User: The target is a YgiT-type zinc finger protein from Bacillaceae.

Target sequence: MAAVKERTPTMVQCPCSCGSEMKQTVGTVVHKINGKQIKLHNIPHYECSDCGTIEYNIKQVKVTPLLRYALRHDLNEVDYIDFQKNH

Starting nanobody, numbered sequentially along the chain: QVQLQESGGGLVQAGGSLRLSCAASGSTDSIFAMGWYRQAPGKEREFVAGINRYGKTKYADSVKGRFTISRDNAKNTVYLQMNSLKPEDTAVYYCAVGEVVLTFERPSSSEAYNYWGQGTQVTVSS

Predicted complex (target, then binder):
């Protein structure tokens, strides 16, 4: 069993003009949708240490189902780890 | 929404020191950068200093070596230590906060700071 996990890099190039890299982290990301804020806790993402741009790795994280779940149930906060366990 | 409360301004003699503080409250989970701008009468608002959640700092050339910015992330508070003050530093100083932004919401360039305090007056007499 020698599988390599290189598909989830710890640093990626920031897509903005700042010229920096984005560091992989786990934490809270706030989404503003339809005039409300939805907090996604414990969610893996990248954040640029220079400009604060955030990006998800769509191969690692299914953000859209999580946001739809929050909207459907009128939730202001959803924990990504709990969501994965129950869905 | 982020609310900002500034303090520490006042009147000081040239060569003196002041320390400004700004506390952020409200929806603070998304705060990325905190900093200071200033505006003298008849002039445009100008950047003074900034610090982000990773501890990276930026200073205007006019204040390098005299001003030091620092941040207490647990308190969501930014400080500006102003030493060797000059009459040219006289201005209203504004605390500013910038939030993290998702890639598709910020395509290339955008204003780094999007919440502003009411300002605190700093007057340096000669």
């Amino acid at each position: 069993m020698a599988a390599v996990k290189e598909r989830t890099p710890t640093m990626v190039q920031c897509p903005c003009s700042c010229g920096s890299e984005m560091k992989q982290t786990v934490g809270t990301v706030v989404h503003k949708i339809n005039g409300k804020q939805i907090k996604l806790h414990n969610i893996p993402h990248y954040e640029c240490s220079d400009c604060g741009t955030i990006e998800y790795n769509i191969k690692q994280v299914k953000v859209t189902p999580l946001l739809r779940y929050a909207l459907r149930h009128d939730l202001n906060e959803v924990d990504y780890i709990d969501f994965q366990k129950n869905h | 929404q982020v609310q900002l409360q500034e303090s520490g301004g006042g009147l000081v003699q040239a060569g003196g020191s002041l320390r400004l503080s700004c506390a952020a409250s409200g929806s603070t989970d998304s705060i990325f950068a905190m900093g200071w701008y200033r505006q003298a009468p008849g002039k445009e608002r100008e950047f003074v200093a900034g610090i982000n959640r990773y501890g990276k700092t930026k200073y205007a050339d006019s204040v390098k070596g005299r001003f030091t910015i620092s941040r207490d992330n647990a308190k969501n508070t930014v400080y500006l230590q102003m030493n060797s003050l000059k009459p040219e530093d006289t201005a209203v100083y504004y605390c500013a906060v910038g939030e993290v932004v998702l890639t598709f919401e910020r395509p290339s360039s955008s204003e780094a700071y999007n919440y502003w305090g009411q300002g605190t007056q700093v007057t340096v007499s000669s």

All structures and binding outcomes here come from computation, not measurement.

The binder's Phe32, in CDR1, rests against target Ser49, Asp50, Cys51 and Gly52. True or false: F32S strengthens predicted binding.

Advisor: False; predicted binding gets weaker. The variant has no reliable pose, but serine is probably too small to cover that stretch of target loop.

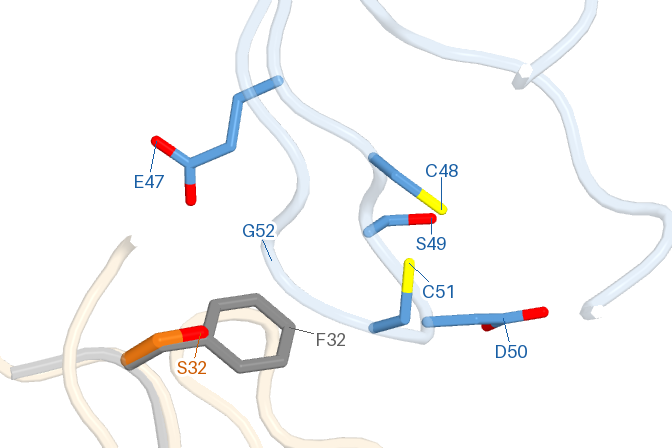
F32S overlaid on the earlier pose near target Glu47 to Gly52, with the old side chain gray, the new one orange and target residues blue. In every panel, a dashed line is a polar contact in that particular model; the text counts only contacts that most of the models share.

User: Can you tell me whether F32H, at the same loop contact, improves or worsens modelled binding?

Advisor: It worsens it, again without a trustworthy pose. Histidine keeps a ring but is smaller and more polar, so the site may prefer a broad hydrophobic face.

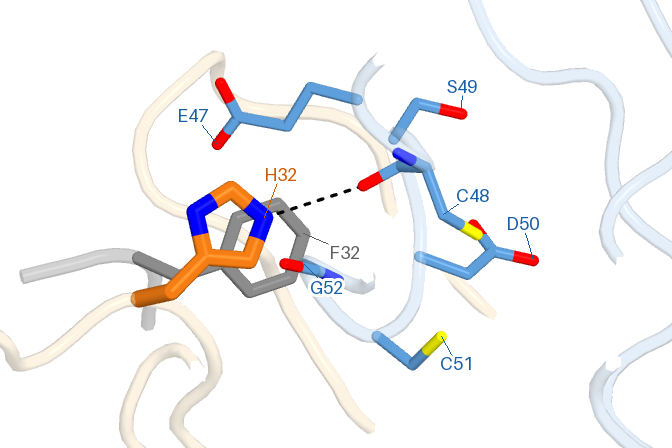
F32H beside target Glu47 to Gly52.

User: In CDR2, the binder's Arg53 lies against target Glu47 and forms a salt bridge with it. Is it true that R53N would leave predicted binding unaffected?

Advisor: No, it is expected to drop. The pose is uncertain, but short, neutral asparagine cannot replace that charge pair.

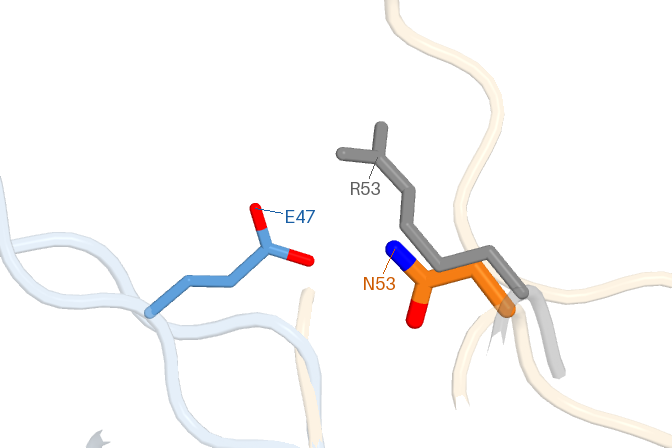
R53N overlaid on the earlier pose near target Glu47.

User: The binder's Asp29 in CDR1 pairs with target Lys39. In CDR3, Val100 touches target Gly52 and Ile54, and Leu102 touches His31, Ile54 and Tyr56. Suppose D29R, V100S and L102A were present. Would this be a poorer binder?

Advisor: Yes, a far poorer one in the prediction, with no dependable pose. A charge is reversed and two hydrophobic side chains shrink at once, so no single mutation can be blamed.

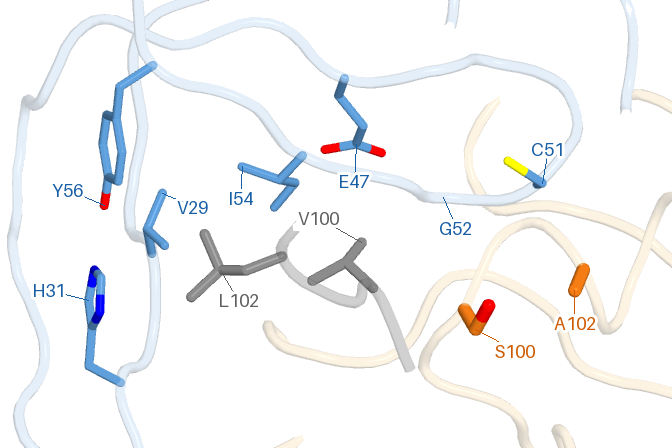
V100S and L102A overlaid on the earlier pose near target His31, Gly52, Ile54 and Tyr56.

User: I only have budget for variants predicted to improve binding. Does V100S alone, replacing the valine against target Gly52 and Ile54, qualify?

Advisor: It doesn't; predicted binding falls sharply, and no convincing pose emerges. The starting design seems to rely on valine's hydrophobic contact there.

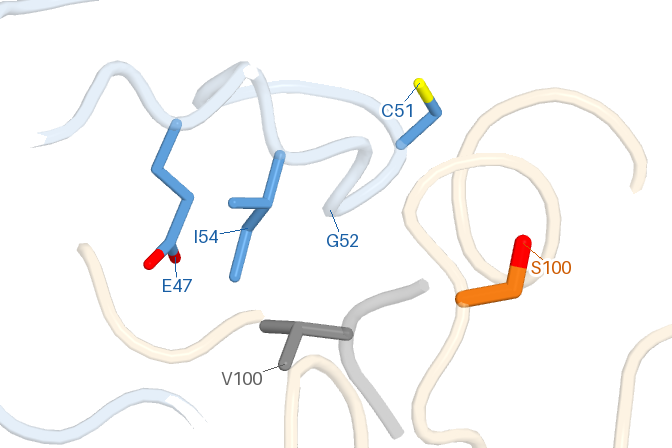
V100S overlaid on the earlier pose near target Glu47, Gly52 and Ile54.

User: How is predicted binding affected by D29R, V100S and F104K together? The first two replace the residues touching target Lys39, Gly52 and Ile54, while Phe104 in CDR3 has no lasting target contact.

Advisor: Positively, making this the best design so far. The pose shifts: Arg29 lies against target His41 and hydrogen-bonds to it, while Ser100 makes a backbone hydrogen bond with target Val30 and another hydrogen bond with Glu47. Lys104 has no lasting contact either.

Elsewhere, the binder's Glu99 trades target Lys32 for Lys39, Phe32 trades Ser49 for Glu47, Tyr54 reaches Lys23, and Arg106 loses its hydrogen bond to the Cys51 backbone. The new arrangement may give serine partners it lacked before, but the credit belongs to the combination.

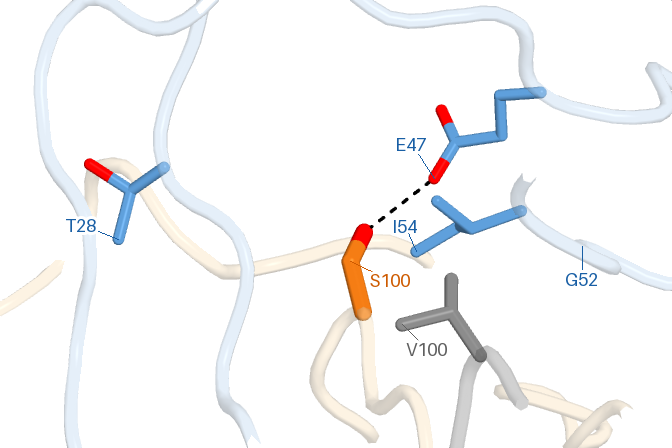
V100S among target Thr28, Glu47, Gly52 and Ile54.

User: With those three carried forward, Arg106 in CDR3 has no consistent partner. True or false: R106H strengthens predicted binding.

Advisor: True, predicted binding improves, and this becomes the best design so far. His106 settles against target Cys16, and the binder's Lys58 gains a salt bridge with target Asp50. A compact ring may fit here more easily than a long, unpaired arginine.

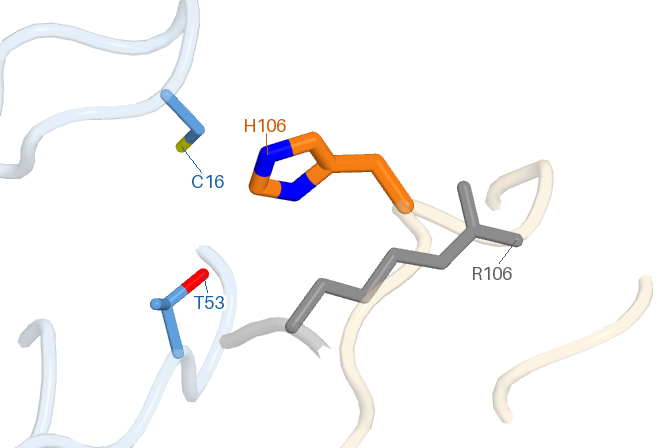
R106H near target Cys16 and Thr53, with the old binder overlaid on the new pose.

User: The binder's Phe32 now touches target Glu47 and Asp50 to Gly52. Tyr54 in CDR2 touches Lys23, Ser49 and Glu47, hydrogen-bonding to the last. Leu102 bonds to the Val30 backbone and touches His31, Ile54 and Tyr56. Can you tell me whether F32Y, Y54R and L102P together improve or worsen modelled binding?

Advisor: They worsen it greatly, leaving no credible pose. Proline lacks a backbone NH and could disrupt pairing with the target strand, though either other mutation might also be responsible.

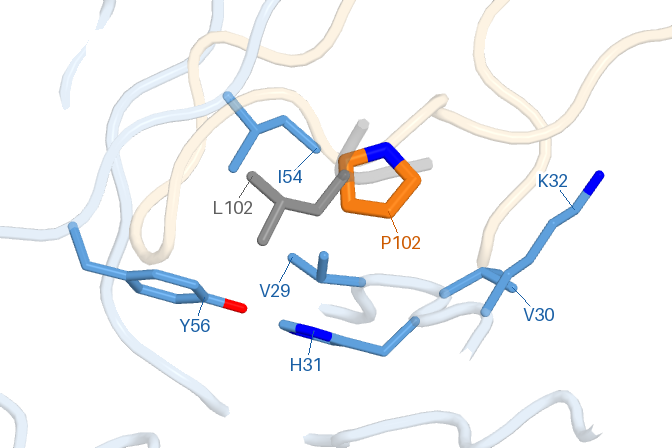
L102P overlaid on the earlier pose near target Val30, His31, Ile54 and Tyr56.

User: Is it true that R29H, R53N and L102R would leave predicted binding unaffected? They replace the residues on target His41, Glu47 and the patch around His31, respectively.

Advisor: No, it is expected to drop. His29 only grazes target Thr28, and Asn53 scarcely reaches Glu47. Arg102 keeps leucine's contacts, adding a hydrogen bond to the target's Ile54 backbone and a salt bridge with Glu55, while the binder's Pro107 meets Thr53. The two lost arginine interactions plausibly outweigh these additions.

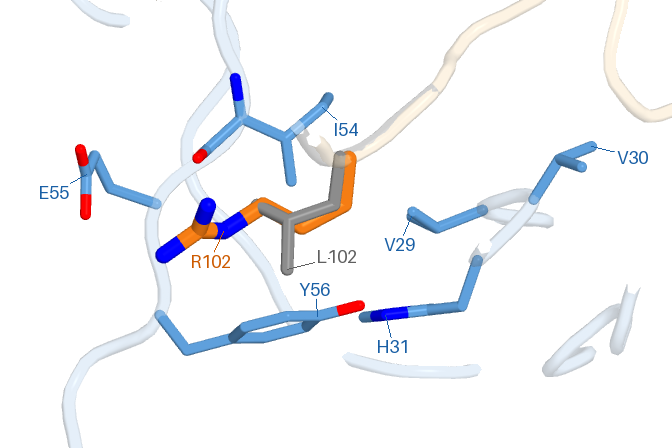
L102R among target Val30, His31, Ile54, Glu55 and Tyr56.

User: The binder's Ser100 hydrogen-bonds to target Val30 and Glu47. Suppose S100R were present. Would this be a poorer binder?

Advisor: Yes, a poorer one by prediction. Arg100 forms a salt bridge with target Glu47 and touches Gly52 and Ile54, but the Val30 backbone bond disappears. The binder's Arg53 gains packing on Glu47 and Leu102 a backbone bond to Lys32, yet Lys58 loses Asp50, and Glu99 loses Val30 and Lys39. The bulky side chain apparently unsettles its neighbours.

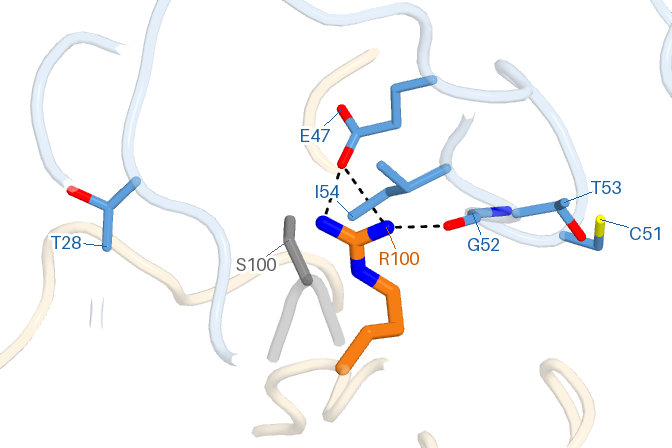
S100R among target Glu47, Gly52 and Ile54.

User: My budget still covers only predicted improvements. Does R53E, at the salt bridge with target Glu47, qualify?

Advisor: It doesn't; computed binding goes down steeply. No pose is reliable, but two facing carboxylates should repel, which fits a position that also fared badly with neutral asparagine.

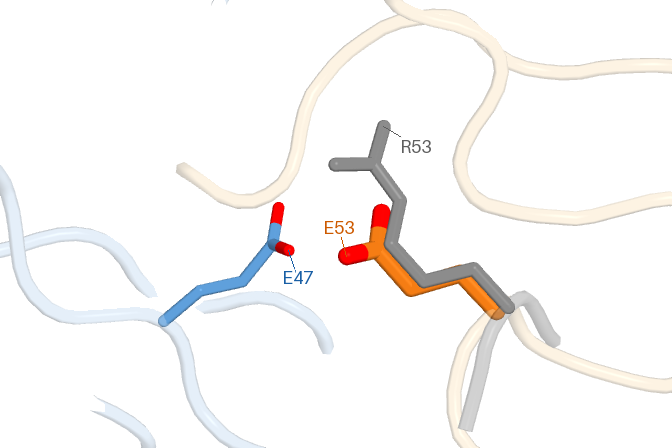
R53E overlaid on the earlier pose near target Glu47.

User: How is predicted binding affected by L102A alone? Leucine bonds to the target's Val30 backbone and touches His31, Ile54 and Tyr56.

Advisor: Positively, so L102A joins the best design so far. Ala102 keeps the backbone bond and the contacts with target His31 and Ile54, giving up Tyr56. The contacts don't explain the gain, though a smaller side chain may let the backbones pair more comfortably in this pose.

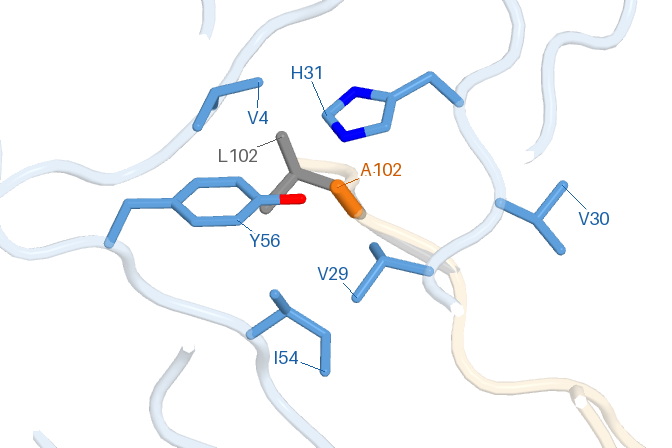
L102A among target Val30, His31, Ile54 and Tyr56.

User: The binder's Arg29 holds target His41, Lys58 in CDR2 pairs with Asp50, and Glu99 in CDR3 touches Val30 and pairs with Lys39. True or false: R29K, K58H and E99Y together strengthen predicted binding.

Advisor: False; predicted binding gets much weaker. Lys29 has no stable partner, His58 just brushes target Asp50, and Tyr99 lies against Thr28, Val30 and Lys39.

The binder's Ser30, Lys104 and Glu105 pick up target Thr28, Cys51 and Lys32, respectively, while Phe32 loses Cys51 and Ala102 loses Ile54. Giving up two salt bridges and the His41 bond probably costs more than the new contacts return.

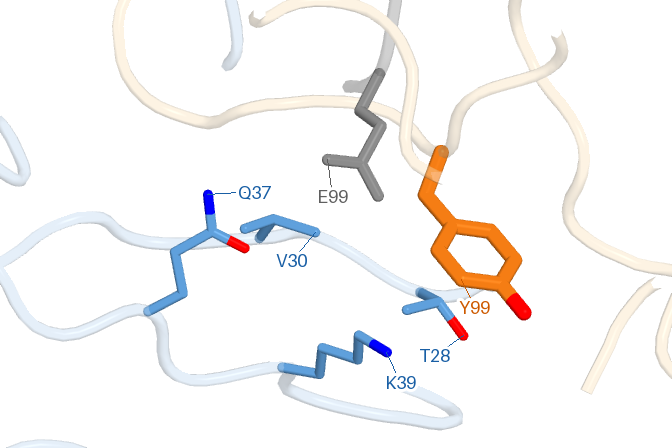
E99Y among target Thr28, Val30, Gln37 and Lys39.

User: The binder's Ser30 in CDR1 touches target Thr28, Arg53 pairs with Glu47, and Val101 in CDR3 touches Lys32. Can you tell me whether S30L, R53K and V101F together improve or worsen modelled binding?

Advisor: They worsen it substantially, and the pose is unresolved. Leucine and phenylalanine may crowd the target strand, or lysine may not reproduce arginine's geometry; this variant cannot separate those possibilities.

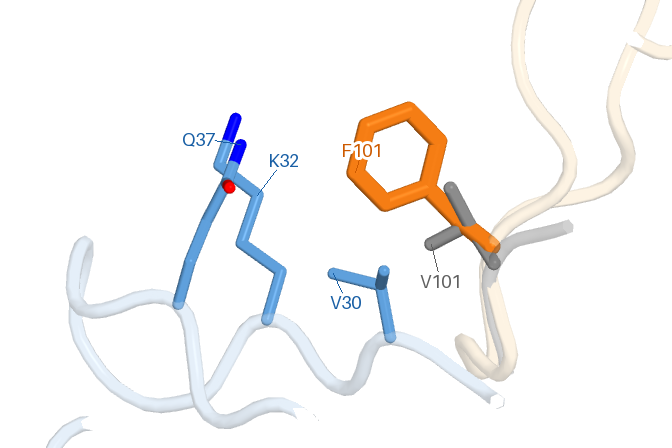
V101F near target Val30, Lys32 and Gln37.

User: Is it true that R29H alone, replacing the arginine on target His41, would leave predicted binding unaffected?

Advisor: No, it is expected to drop. His29 keeps no regular target contact, probably because it is too short to reach His41.

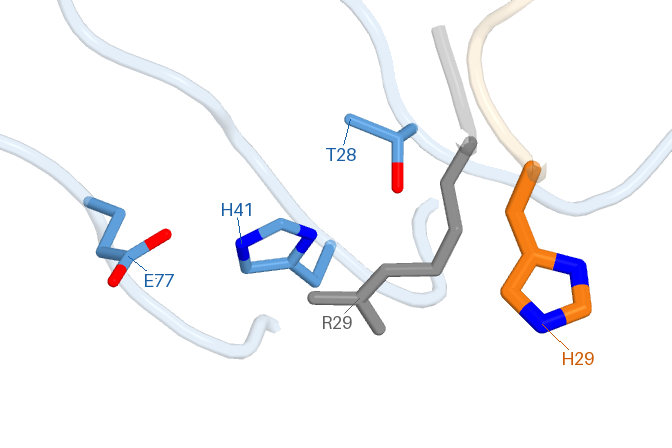
R29H near target Thr28, His41 and Glu77.

User: Suppose R29F replaced that same arginine on target His41. Would this be a poorer binder?

Advisor: Yes, the prediction is a poorer one. Phe29 only skims target Thr28, and its side chain cannot hydrogen-bond. With histidine also worse, the position seems to need arginine's reach and hydrogen-bonding tip.

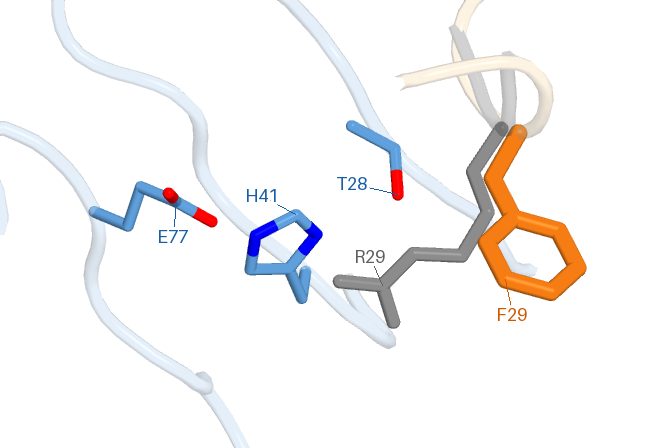
R29F near target Thr28, His41 and Glu77.

User: Which design is best overall, and what does this target want?

Advisor: The best carries D29R, V100S, L102A, F104K and R106H. It is predicted to bind far better than the start, with moderate confidence in its interface.

Final sequence: QVQLQESGGGLVQAGGSLRLSCAASGSTRSIFAMGWYRQAPGKEREFVAGINRYGKTKYADSVKGRFTISRDNAKNTVYLQMNSLKPEDTAVYYCAVGESVATKEHPSSSEAYNYWGQGTQVTVSS

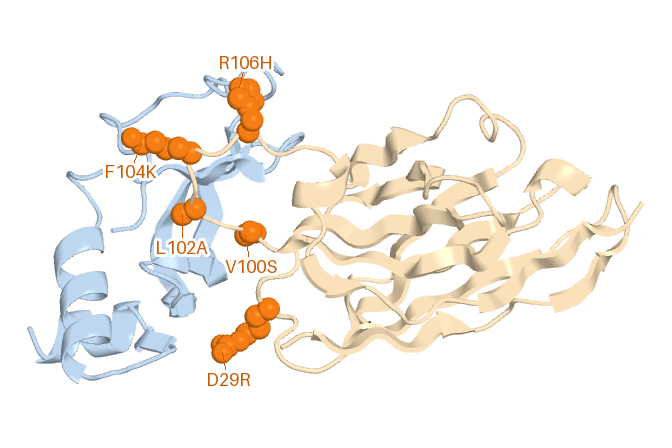
The final complex, with the target pale blue, the binder pale orange and side chains that differ from the start as orange spheres.

The predictions favor a positively charged CDR2 facing the target's acidic residues: Arg53 on Glu47, and Lys56 and Lys58 on Asp50. Beside them, the binder's Tyr54 and Asn52 add hydrogen bonds, and hydrophobic Phe32 covers target Glu47, Cys51 and Gly52. Arg29 supplies the long hydrogen-bond donor for target His41.

In CDR3, they favor small residues at 100 and 102, whose backbones bond to target Val30, with acidic Glu99 opposite Lys39 and Val101 against Lys32. Serine at 100 was favored only alongside D29R and F104K, in the shifted pose. His106 helped when introduced, though neither it nor Lys104 is among the final contacts.

The predictions argue against serine or histidine at binder position 32, asparagine or glutamate at 53, histidine or phenylalanine at 29, and arginine at 100. Proline at 102 is suspect, though it appeared only in combination. More generally, they discourage gaining new contacts at the expense of established salt bridges and backbone pairing.